# Building a nanobody against a polyketide cyclase, substitution by substitution

The target is a polyketide cyclase from Alphaproteobacteria. The binder is a nanobody, a single antibody domain that reaches its target mostly through three loops, CDR1 to CDR3. Nothing here was measured at the bench: the structures and the effects on binding all come from a structure prediction model.

Target sequence: MSKDTDLTLERTLNAPRDLVWRAWTTPEHLRKWWAPKPYETTEVEMDLRPGGKFRARMIGPDDFDTGDKGEGCFLEIVEGEKIVWTTALAGGWRPNAPDGEECGGLIFTAVLTFSDAGDGRTHYRVLAMHTTPEGAKAHADMGFHEGWGTCADQLGEVAATLKG

Starting binder sequence: QVQLVESGGGLVQPGGSLRLSCAASGIILSKYSTGWYRQAPGKQRELVARSYRGGSTIYADSVKGRFTISRDNDKSTVYLQMNSLKPEDTAVYYCNIIRLIMFYSDPKESWGQGTQVTVSS

The two are predicted to dock like this:
């Protein structure tokens, strides 16, 4: 049973878990998949530890540019298995504005899990937990499944190019 | 070039109603999220209501049940229906539009010039 404050996305990616993990946790690789094409990630700031800064700058058509916005914070890292981060905090556990303006009006915590799916594949799951049902619905209406889904497919593609 | 023109403000007695309009030109409104903000003298601009491009809406607690944001994408117009108006609703009301991709926003927001709403006996 899912809560009306939560959104989920699942994918079976055609790459081994250690390569999917490396594609997620290496800034050079994350830049290649974090934005859904034709958008691009131009800057990545990733301090991969509890309390560490997580920010990506996205550009795209019609002069779209997120600038310095979009800073969040990692909460939990279990190597090869789990990443938790939130838009509620900036690096160093510093609170972001409670109206969510840093991240499109949204306050959410994302839980990402990685497990083996057999045959050199990875089961990748995203759980996005929001403060209210209205926030979750807004995220879905902005295209959560399309956007995060496209990025997950791109993650699998990038991971498949990495050498074991 | 995006242009936003607010209208519908005025002087009204407590308990009255007003309907604000925001004509948006130079864009395809259905691709944007829109919002109404207000600013009373000496105060910071605050969010009143937001309409996301997918149809979801949110409201400030102070206006829930009294105000309704809506839009007509074909007419490229955003509306704010304000009922049961109170003196504390007195402010300049602004509409805006923003570009959102996933949870990222472009800080280059577009704003109108505002329309004055005055609620007094």
């Amino acid at each position: 049973m899912s809560k009306d404050t939560d959104l989920t996305l699942e994918r079976t990616l055609n790459a081994p878990r250690d390569l999917v993990w490396r594609a997620w946790t290496t800034p050079e690789h994350l830049r290649k998949w974090w934005a859904p094409k034709p958008y691009e990630t131009t800057e990545v700031e990733m301090d991969l530890r509890p309390g560490g800064k997580f920010r990506a700058r996205m550009i795209g058509p019609d002069d779209f540019d997120t600038g310095d916005k979009g800073e969040g914070c990692f909460l939990e890292i279990v190597e090869g298995e789990k990443i938790v981060w939130t838009t509620a905090l900036a690096g160093g556990w510093r609170p972001n504005a409670p109206d969510g303006e840093e991240c499109g009006g949204l306050i959410f915590t994302a839980v990402l899990t990685f497990s083996d799916a057999g045959d050199g594949r990875t089961h990748y799951r995203v759980l996005a937990m929001h403060t209210t049902p209205e926030g979750a619905k807004a995220h879905a209406d902005m295209g959560f499944h399309e956007g995060w889904g496209t990025c997950a497919d791109q993650l699998g593609e990038v991971a498949a190019t990495l050498k074991g | 070039q995006v242009q936003l023109v607010e209208s519908g403000g005025g002087l009204v007695q407590p308990g009255g109603s007003l309907r604000l309009s925001c004509a948006a030109s130079g864009i395809i409104l259905s691709k944007y999220s829109t919002g109404w903000y207000r600013q009373a003298p000496g105060k910071q601009r605050e969010l009143v209501a937001r309409s996301y491009r997918g149809g979801s809406t949110i409201y400030a607690d102070s206006v829930k049940g009294r105000f309704t944001i809506s839009r007509d994408n074909d007419k490229s117009t955003v509306y704010l229906q304000m009922n049961s108006l109170k003196p504390e609703d007195t402010a300049v009301y602004y509409c805006n539009i923003i570009r959102l991709i996933m949870f990222y926003s472009d800080p280059k927001e577009s704003w109108g010039q505002g329309t004055q709403v005055t609620v007094s006996s």

Numbering runs straight along each chain as shown, not by an antibody scheme.

The site on the target joins a helix, with Lys137, Ala138, Asp141, Met142 and Trp148, to a strand around Met58 and several loops. It is rich in greasy and aromatic side chains (Trp34, Pro36, Tyr39, Phe64, Leu106), with charged residues such as Asp65, Lys69, Asp99 and Glu101 around them. In the starting model, the binder's CDR2 lies along the helix while CDR3 covers the strand and loops.

Each round changes the parent, meaning the best design so far. A variant predicted to be better becomes the next parent; otherwise the parent stays.

## The CDR3 ridge and the CDR2 face

Round 1 is L100M + I101F + F103G, all in CDR3. The interaction made by this variant is predicted to keep the strength of the parent, which stays. The binder's Phe103 had rested on the target's Trp85, Cys103, Phe108 and Trp148, and Gly103 gives up nearly all of that. Met100 picks up Cys103 and Leu106, and Phe101 adds Pro36 to Ile101's old partners, Tyr39, Met58 and Phe64. These gains may offset the loss.

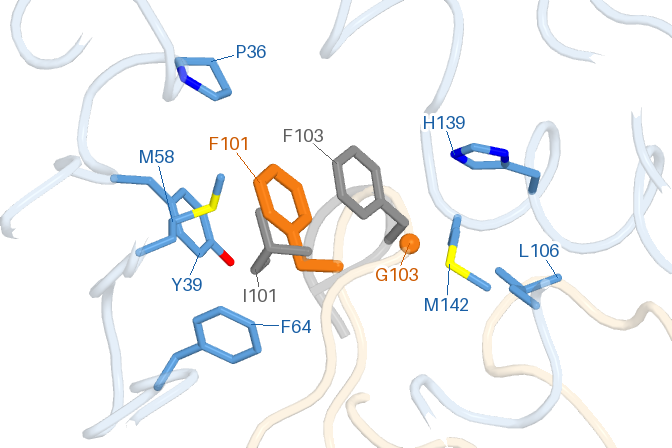
F103G and I101F in close-up, old side chains gray, new ones orange and target residues blue, including Pro36, Tyr39, Met58, Phe64 and Leu106. The close-ups each come from a single predicted structure, whose polar contacts are dashed; some don't hold up in repeat predictions, and the text doesn't count them.

Round 2 brings S56E + I58L in CDR2 and K108R in CDR3. The predicted effect on target engagement is a reduction relative to the parent, which is kept. Ser56 had hydrogen bonds to Lys137 and Asp141 and lay against Ala138; Glu56 holds only Lys137, through a salt bridge. Leu58 rests on Glu134, and Arg108 keeps its predecessor's hydrogen bond to the backbone of Asp63. Perhaps the longer, charged Glu suits this close-fitting spot less well than Ser, though the three changes came together.

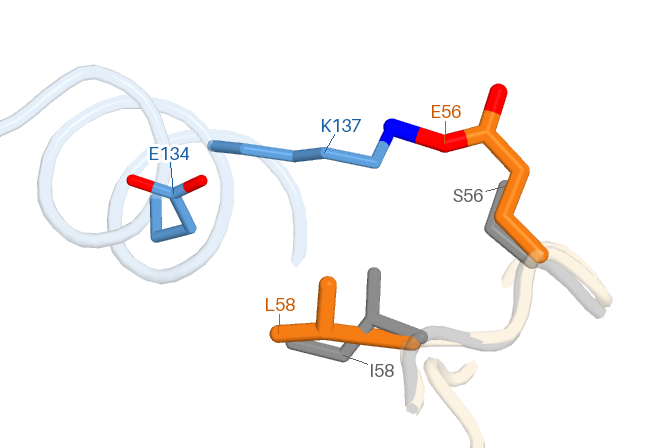
S56E and I58L, with the old binder laid onto the new pose, beside target residues Glu134 and Lys137.

Round 3 is R99W + I101G + M102K, three neighbors in CDR3. Its status: predicted affinity greatly diminished versus the parent, which remains. Arg99 had a hydrogen bond to Tyr39, Ile101 sat among Tyr39, Met58 and Phe64, and Met102 covered Pro36, Gly147, Trp148 and Cys151. The model finds no dependable placement for the variant. A likely factor is that Gly101 and Lys102 take greasy surface away from a greasy part of the target.

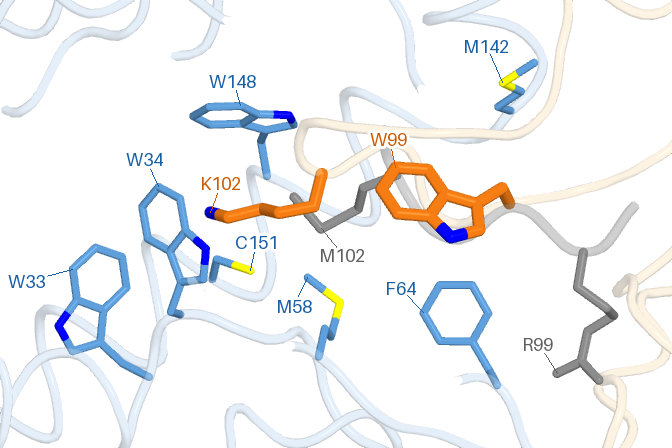
M102K and R99W near target residues Trp34, Met58, Phe64, Met142 and Trp148.

Round 4 combines G54L in CDR2 with I101M and P107I in CDR3. Applied to this binder, the set yields what the model expects to be a far looser binder, and the parent stands. Gly54 was only brushing Asp141, Ile101 had its three greasy partners, and Pro107 lay on Thr66 and Lys69. No reliable pose replaces these contacts. Ile to Met is a mild change, so the old contacts don't explain so large a drop, and no single substitution can be blamed.

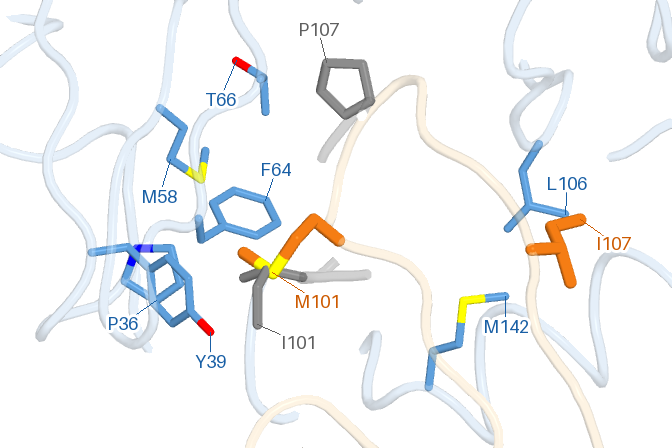
I101M and P107I near target residues Pro36, Tyr39, Met58, Phe64 and Thr66.

## The helix side and the strand side

Round 5 is S56A in CDR2 with R99N + I101F in CDR3. Per the model, binding moves upward relative to the parent, and this variant becomes the new parent. Ala56 drops Ser56's hydrogen bonds but still rests on Lys137 and Ala138. Asn99 loses the hydrogen bond to Tyr39 and keeps Phe64. Phe101 holds Tyr39, Met58 and Phe64 and reaches Pro36 as well. The broader aromatic ring in a greasy, aromatic pocket is a plausible source of the gain, but the round does not isolate it.

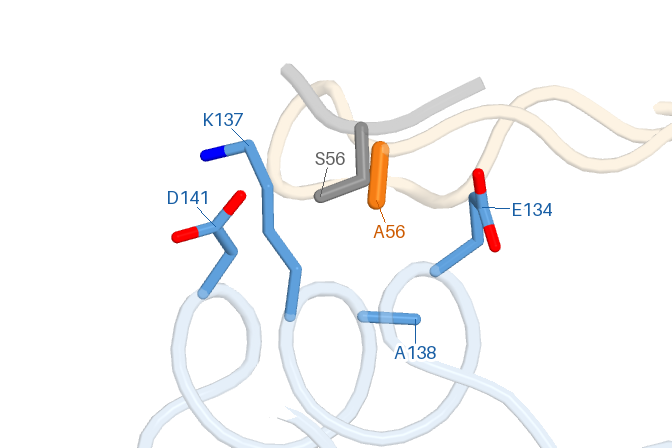
S56A against the target helix, with Glu134, Lys137, Ala138 and Asp141 drawn.

Round 6 pairs R53Y in CDR2 with F101I in CDR3. If we introduce both, what the model expects is much looser binding, so the parent is unchanged. Arg53 had made only slight contact with Met142, while Phe101 filled the pocket of Pro36, Tyr39, Met58 and Phe64. The variant has no trustworthy pose. Ile101 was tolerated in the starting design, so the reversal alone does not readily account for the size of the loss.

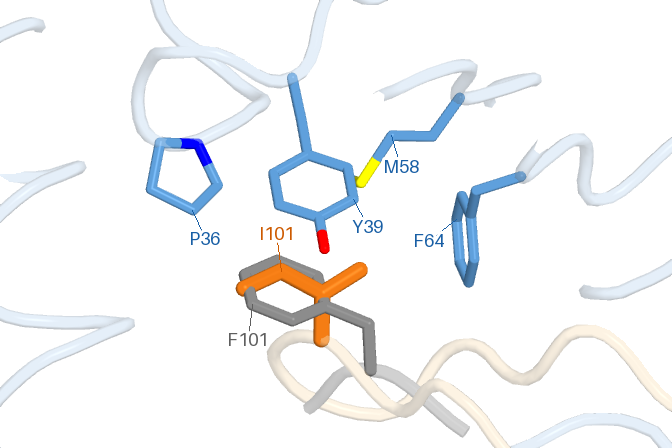
F101I among target residues Pro36, Tyr39, Met58 and Phe64.

Round 7 is R50F in CDR2 with Y104D + D106S in CDR3. The interaction made by this variant is predicted to lose a great deal of strength against the parent, which is retained. Arg50 had a salt bridge with Asp99. Tyr104 had a hydrogen bond to Trp34 and lay over Met58, Phe64 and Thr66, and Asp106's side chain had a hydrogen bond to the backbone of Asp65. The model places none of the replacements with confidence. Losing a positive charge opposite Asp99 and an aromatic ring from a greasy surface probably hurts, in proportions unknown.

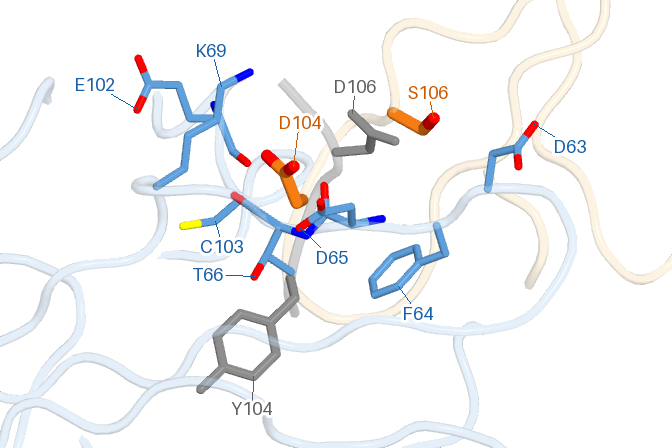
Y104D and D106S near target residues Phe64, Asp65, Thr66 and Lys69.

## The middle of CDR3 and its neighbors

Round 8 is L100M alone, in CDR3. Its predicted effect on target engagement is comparable to the parent, which stays in place. Met100 rests on Gly104 and Met142 just as Leu100 did. Around it, small contacts trade places: Tyr104 gains the target's Ala56 and Gly70, while Tyr52 loses Leu106 and Phe103 loses His139. Both side chains are greasy and similar in size, which fits the steady result.

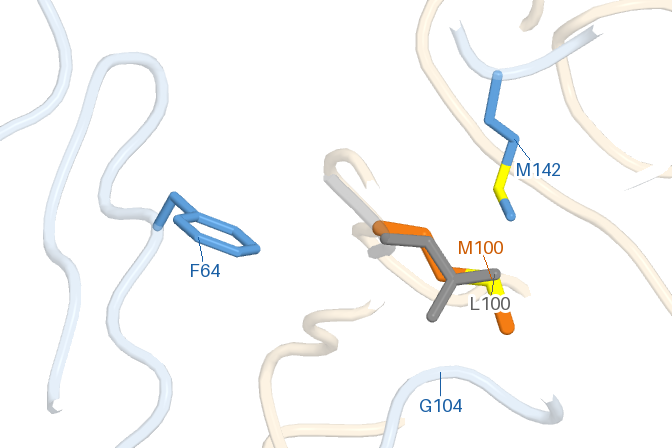
L100M beside target residues Phe64, Gly104 and Met142.

Round 9 is Y32F in CDR1 with Y52N + I58L in CDR2. Its status: affinity predicted to be severely diminished versus the parent, which carries on. Tyr32 and Ile58 had made only marginal contact, with Asp62 and Glu134. Tyr52 was the substantial one, lying on Leu106, Ala138 and Met142. The variant's pose is not reliable. Swapping Tyr52's ring for a small polar Asn is the likeliest cause, though it was not tested alone.

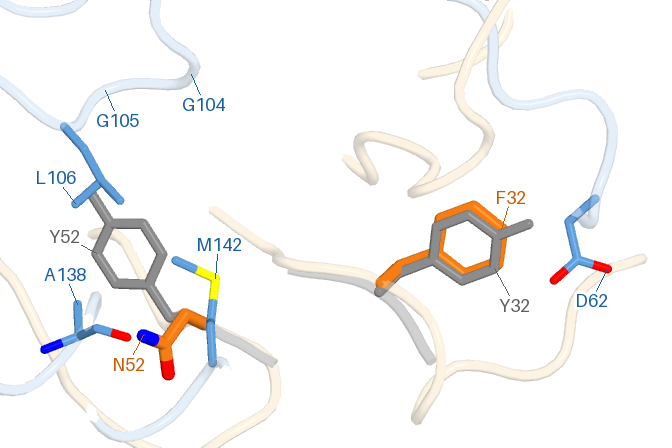
Y52N and Y32F, with the variant laid onto the earlier design's pose, near target residues Asp62, Leu106, Ala138 and Met142.

Round 10 is A56Y in CDR2 with N99L + S105F in CDR3. Applied to this binder, it yields a looser predicted binder, and the parent holds. Tyr56 touches more than Ala56 did, adding Glu134 and Asp141 to Lys137 and Ala138. Leu99 stays on Phe64. Phe105 exchanges Ser105's hydrogen bond to the backbone of Glu101 for contact with Gly105. More contact at position 56 does not bring a better prediction here, and the contacts don't show which change costs most.

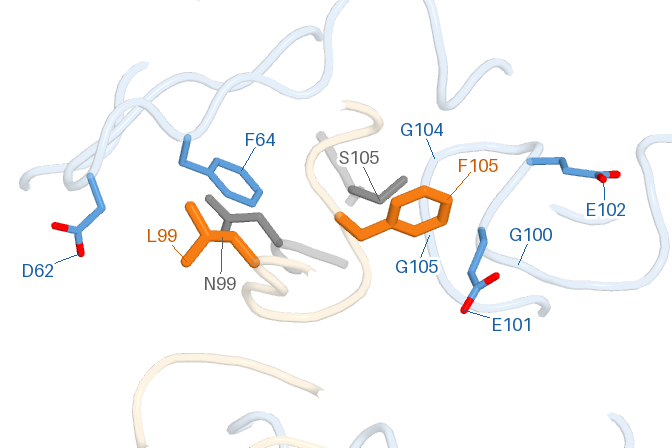
S105F and N99L near target residues Phe64, Glu101, Gly104 and Gly105.

Round 11 is R53S in CDR2 with L100M + P107N in CDR3. Per the model, binding moves sharply downward relative to the parent, which is kept. Arg53 had only grazed Met142, Leu100 lay on Gly104 and Met142, and Pro107 rested on Thr66 and Lys69. No confident arrangement survives. L100M was neutral by itself in this same parent, so suspicion falls on R53S, P107N or the combination, but the contacts go no further.

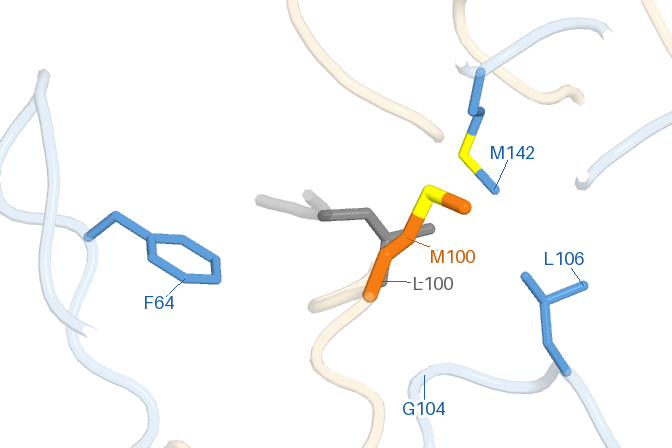
L100M, with the variant laid onto the earlier design's pose, beside target residues Phe64, Gly104, Leu106 and Met142.

Round 12 is F103G alone, in CDR3. If we introduce it, what the model expects is looser binding, and the parent remains. Phe103 had sat against Trp85, Phe108, His139 and Trp148; Gly103 only skims Gly105, Leu106, His139 and Met142. With Leu100 still beside it, little seems to make up for the missing aromatic ring.

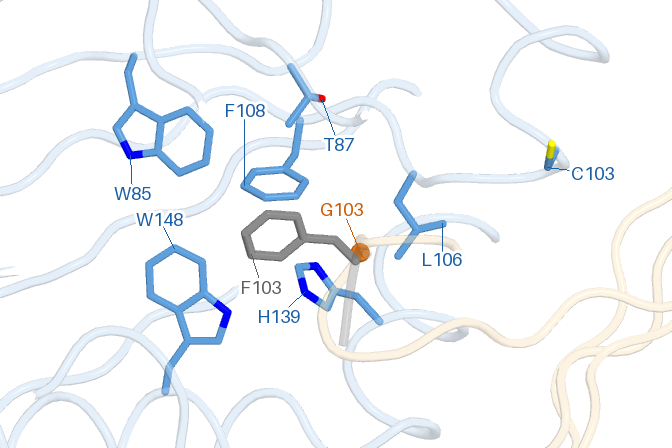
F103G near target residues Trp85, Phe108, His139 and Trp148.

## The charged edge of CDR3 and the CDR2 turn

Round 13 is P107K, near the end of CDR3. The interaction made by this variant is predicted to gain strength over the parent, and it becomes the new parent. Pro107 had rested on Thr66 and Lys69. Lys107 turns to Asp65 with a salt bridge and a backbone-to-backbone hydrogen bond, despite the like charge of Arg57 nearby. Pairing opposite charges is the simplest explanation.

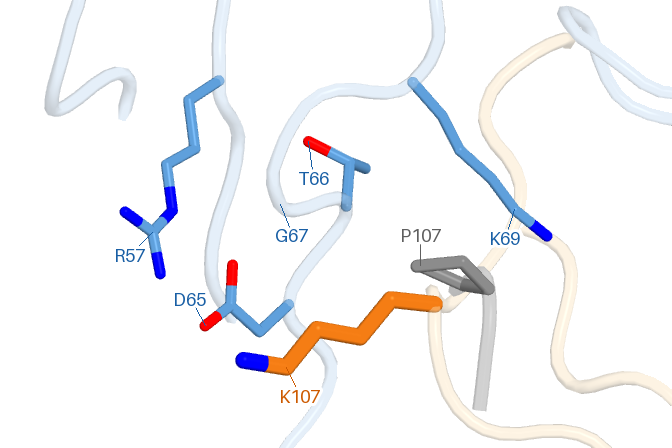
P107K near target residues Arg57, Asp65, Thr66 and Lys69.

Round 14 is G55E, in the CDR2 turn. Its predicted effect on target engagement is comparable to the parent, which stays. Gly55 had barely met Asp141. Glu55 forms a salt bridge with Lys137, and its backbone makes a hydrogen bond to Asp141. The new negative charge close to Asp141 may cancel what Lys137 offers.

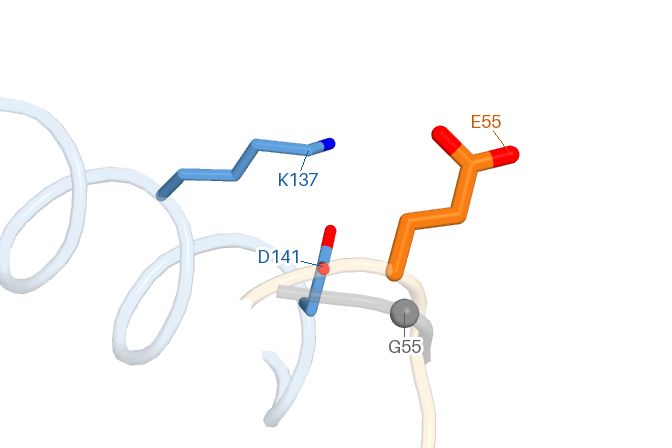
G55E beside target residues Lys137 and Asp141.

Round 15 is Y52E in CDR2 with N99L + M102F in CDR3. Its status: predicted affinity heavily diminished versus the parent, which is unchanged. Tyr52's side chain had a hydrogen bond to the backbone of Gly104 and lay on Ala138 and Met142. Asn99 touched Phe64, and Met102 covered Pro36, Gly147 and Trp148. No pose can be trusted afterward. A charged Glu in place of Tyr on a greasy patch is a reasonable suspect.

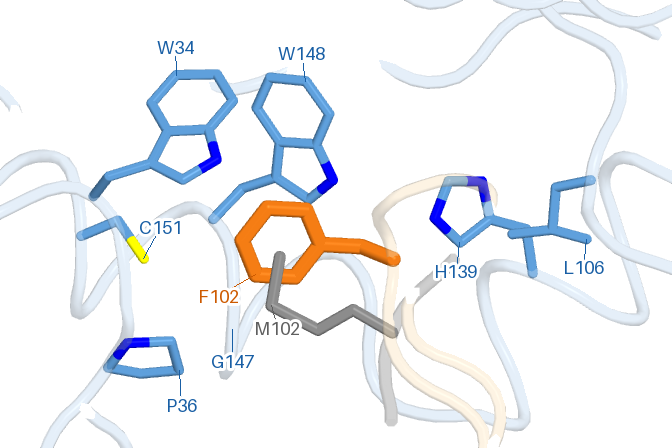
M102F near target residues Trp34, Pro36, Gly147, Trp148 and Cys151.

Round 16 is Y52V + G54D in CDR2 with F101D in CDR3. Applied to this binder, it yields a far looser predicted binder, so the parent stays. The binder settles in a different pose: Val52 is merely close to Glu146, Asp54 finds no lasting partner, and Asp101 just reaches Met58 and Thr66. Asp101's charge is poorly suited to the greasy pocket that held Phe101, which may contribute.

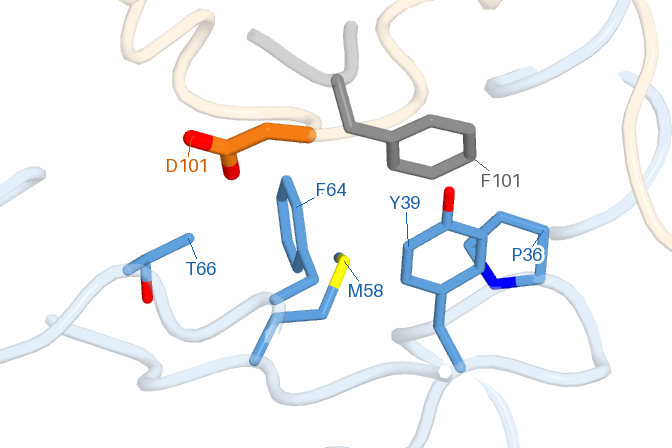
F101D near target residues Pro36, Tyr39, Met58, Phe64 and Thr66.

## The CDR3 core and CDR1

Round 17 is L100M + F103G + E109G, all in CDR3. Per the model, binding moves upward relative to the parent, and this variant takes over as parent. Met100 now rests on Gly105, Leu106 and Met142. Gly103 gives up Phe103's aromatic contacts but makes a backbone-to-backbone hydrogen bond with Leu106. Gly109 loses a salt bridge with Lys69 and also removes a negative charge near Glu101. That relief may help, but E109G was never tried alone.

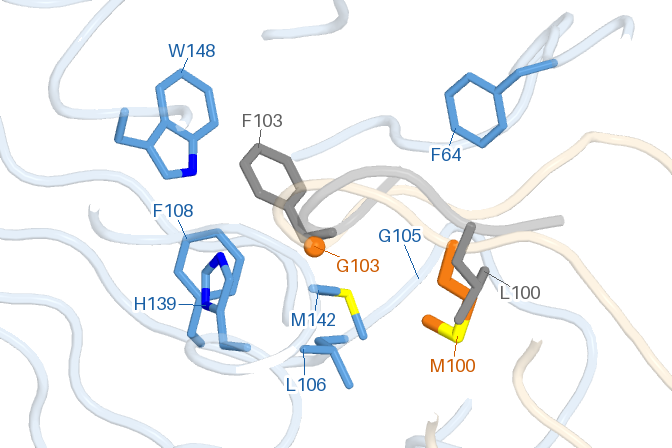
F103G and L100M near target residues Gly105, Leu106, Met142 and Trp148.

Round 18 is Y32N + T34A, in CDR1. If we introduce the pair, what the model expects is tighter binding, and the variant becomes the parent. Tyr32 had only skirted Asp62 and Thr34 touched nothing; neither replacement meets the target. Elsewhere, Tyr37 gains a hydrogen bond to Asp99, and Met102's backbone loses one to His139. The direct contacts don't explain the improvement.

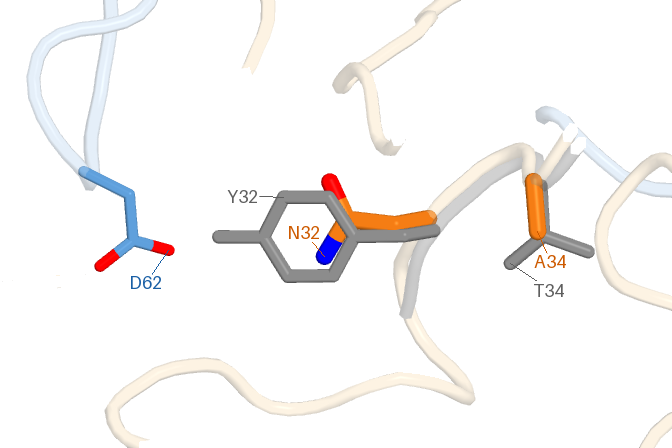
Y32N and T34A, with target residue Asp62 drawn.

## The final design

The variant from round 18 is the overall best, predicted to be far better than the starting design, with a confidently modeled interface.

Final binder sequence: QVQLVESGGGLVQPGGSLRLSCAASGIILSKNSAGWYRQAPGKQRELVARSYRGGATIYADSVKGRFTISRDNDKSTVYLQMNSLKPEDTAVYYCNIINMFMGYSDKKGSWGQGTQVTVSS

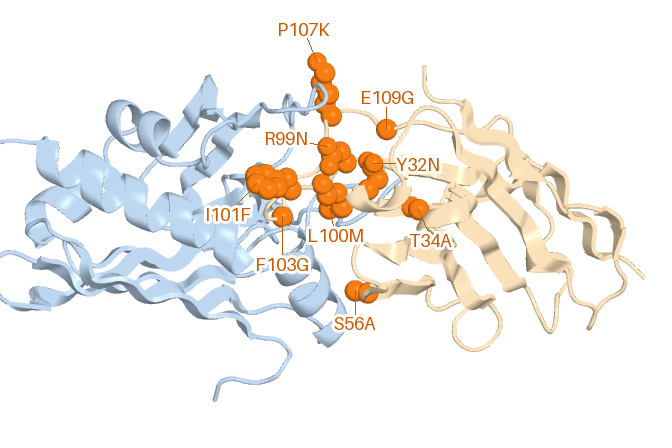
The whole final complex, target pale blue and binder pale orange, with side chains that differ from the start shown as orange spheres.

## What this target wants from a binder

The predictions favor a greasy, aromatic center with well-placed charges around it. Position 101 carries much of the interface: Phe suits the pocket of Pro36, Tyr39, Met58 and Phe64, and every set that put Gly, Met or Asp there fell far behind. Tyr52, on Leu106, Ala138 and Met142, and Tyr104, by Trp34 and Met58, look worth keeping, since each set that replaced either one did much worse.

For charge, the predictions favor Lys107 facing Asp65, the clearest single gain, and Arg50 facing Asp99. Position 56 seems to want a small residue: Ala appeared in a better set, Glu and Tyr in worse ones. Met or Leu serves equally at position 100 when changed alone. Gly103 was worse alone, yet acceptable or better in sets with Met100.

What to avoid, with the doubt that grouped changes leave, is charge in the greasy pocket, bulk at position 56, and the loss of Tyr52. Extra contacts are no guarantee either: Tyr56 gained some in a weaker design, and Glu55 gained a salt bridge with no predicted benefit.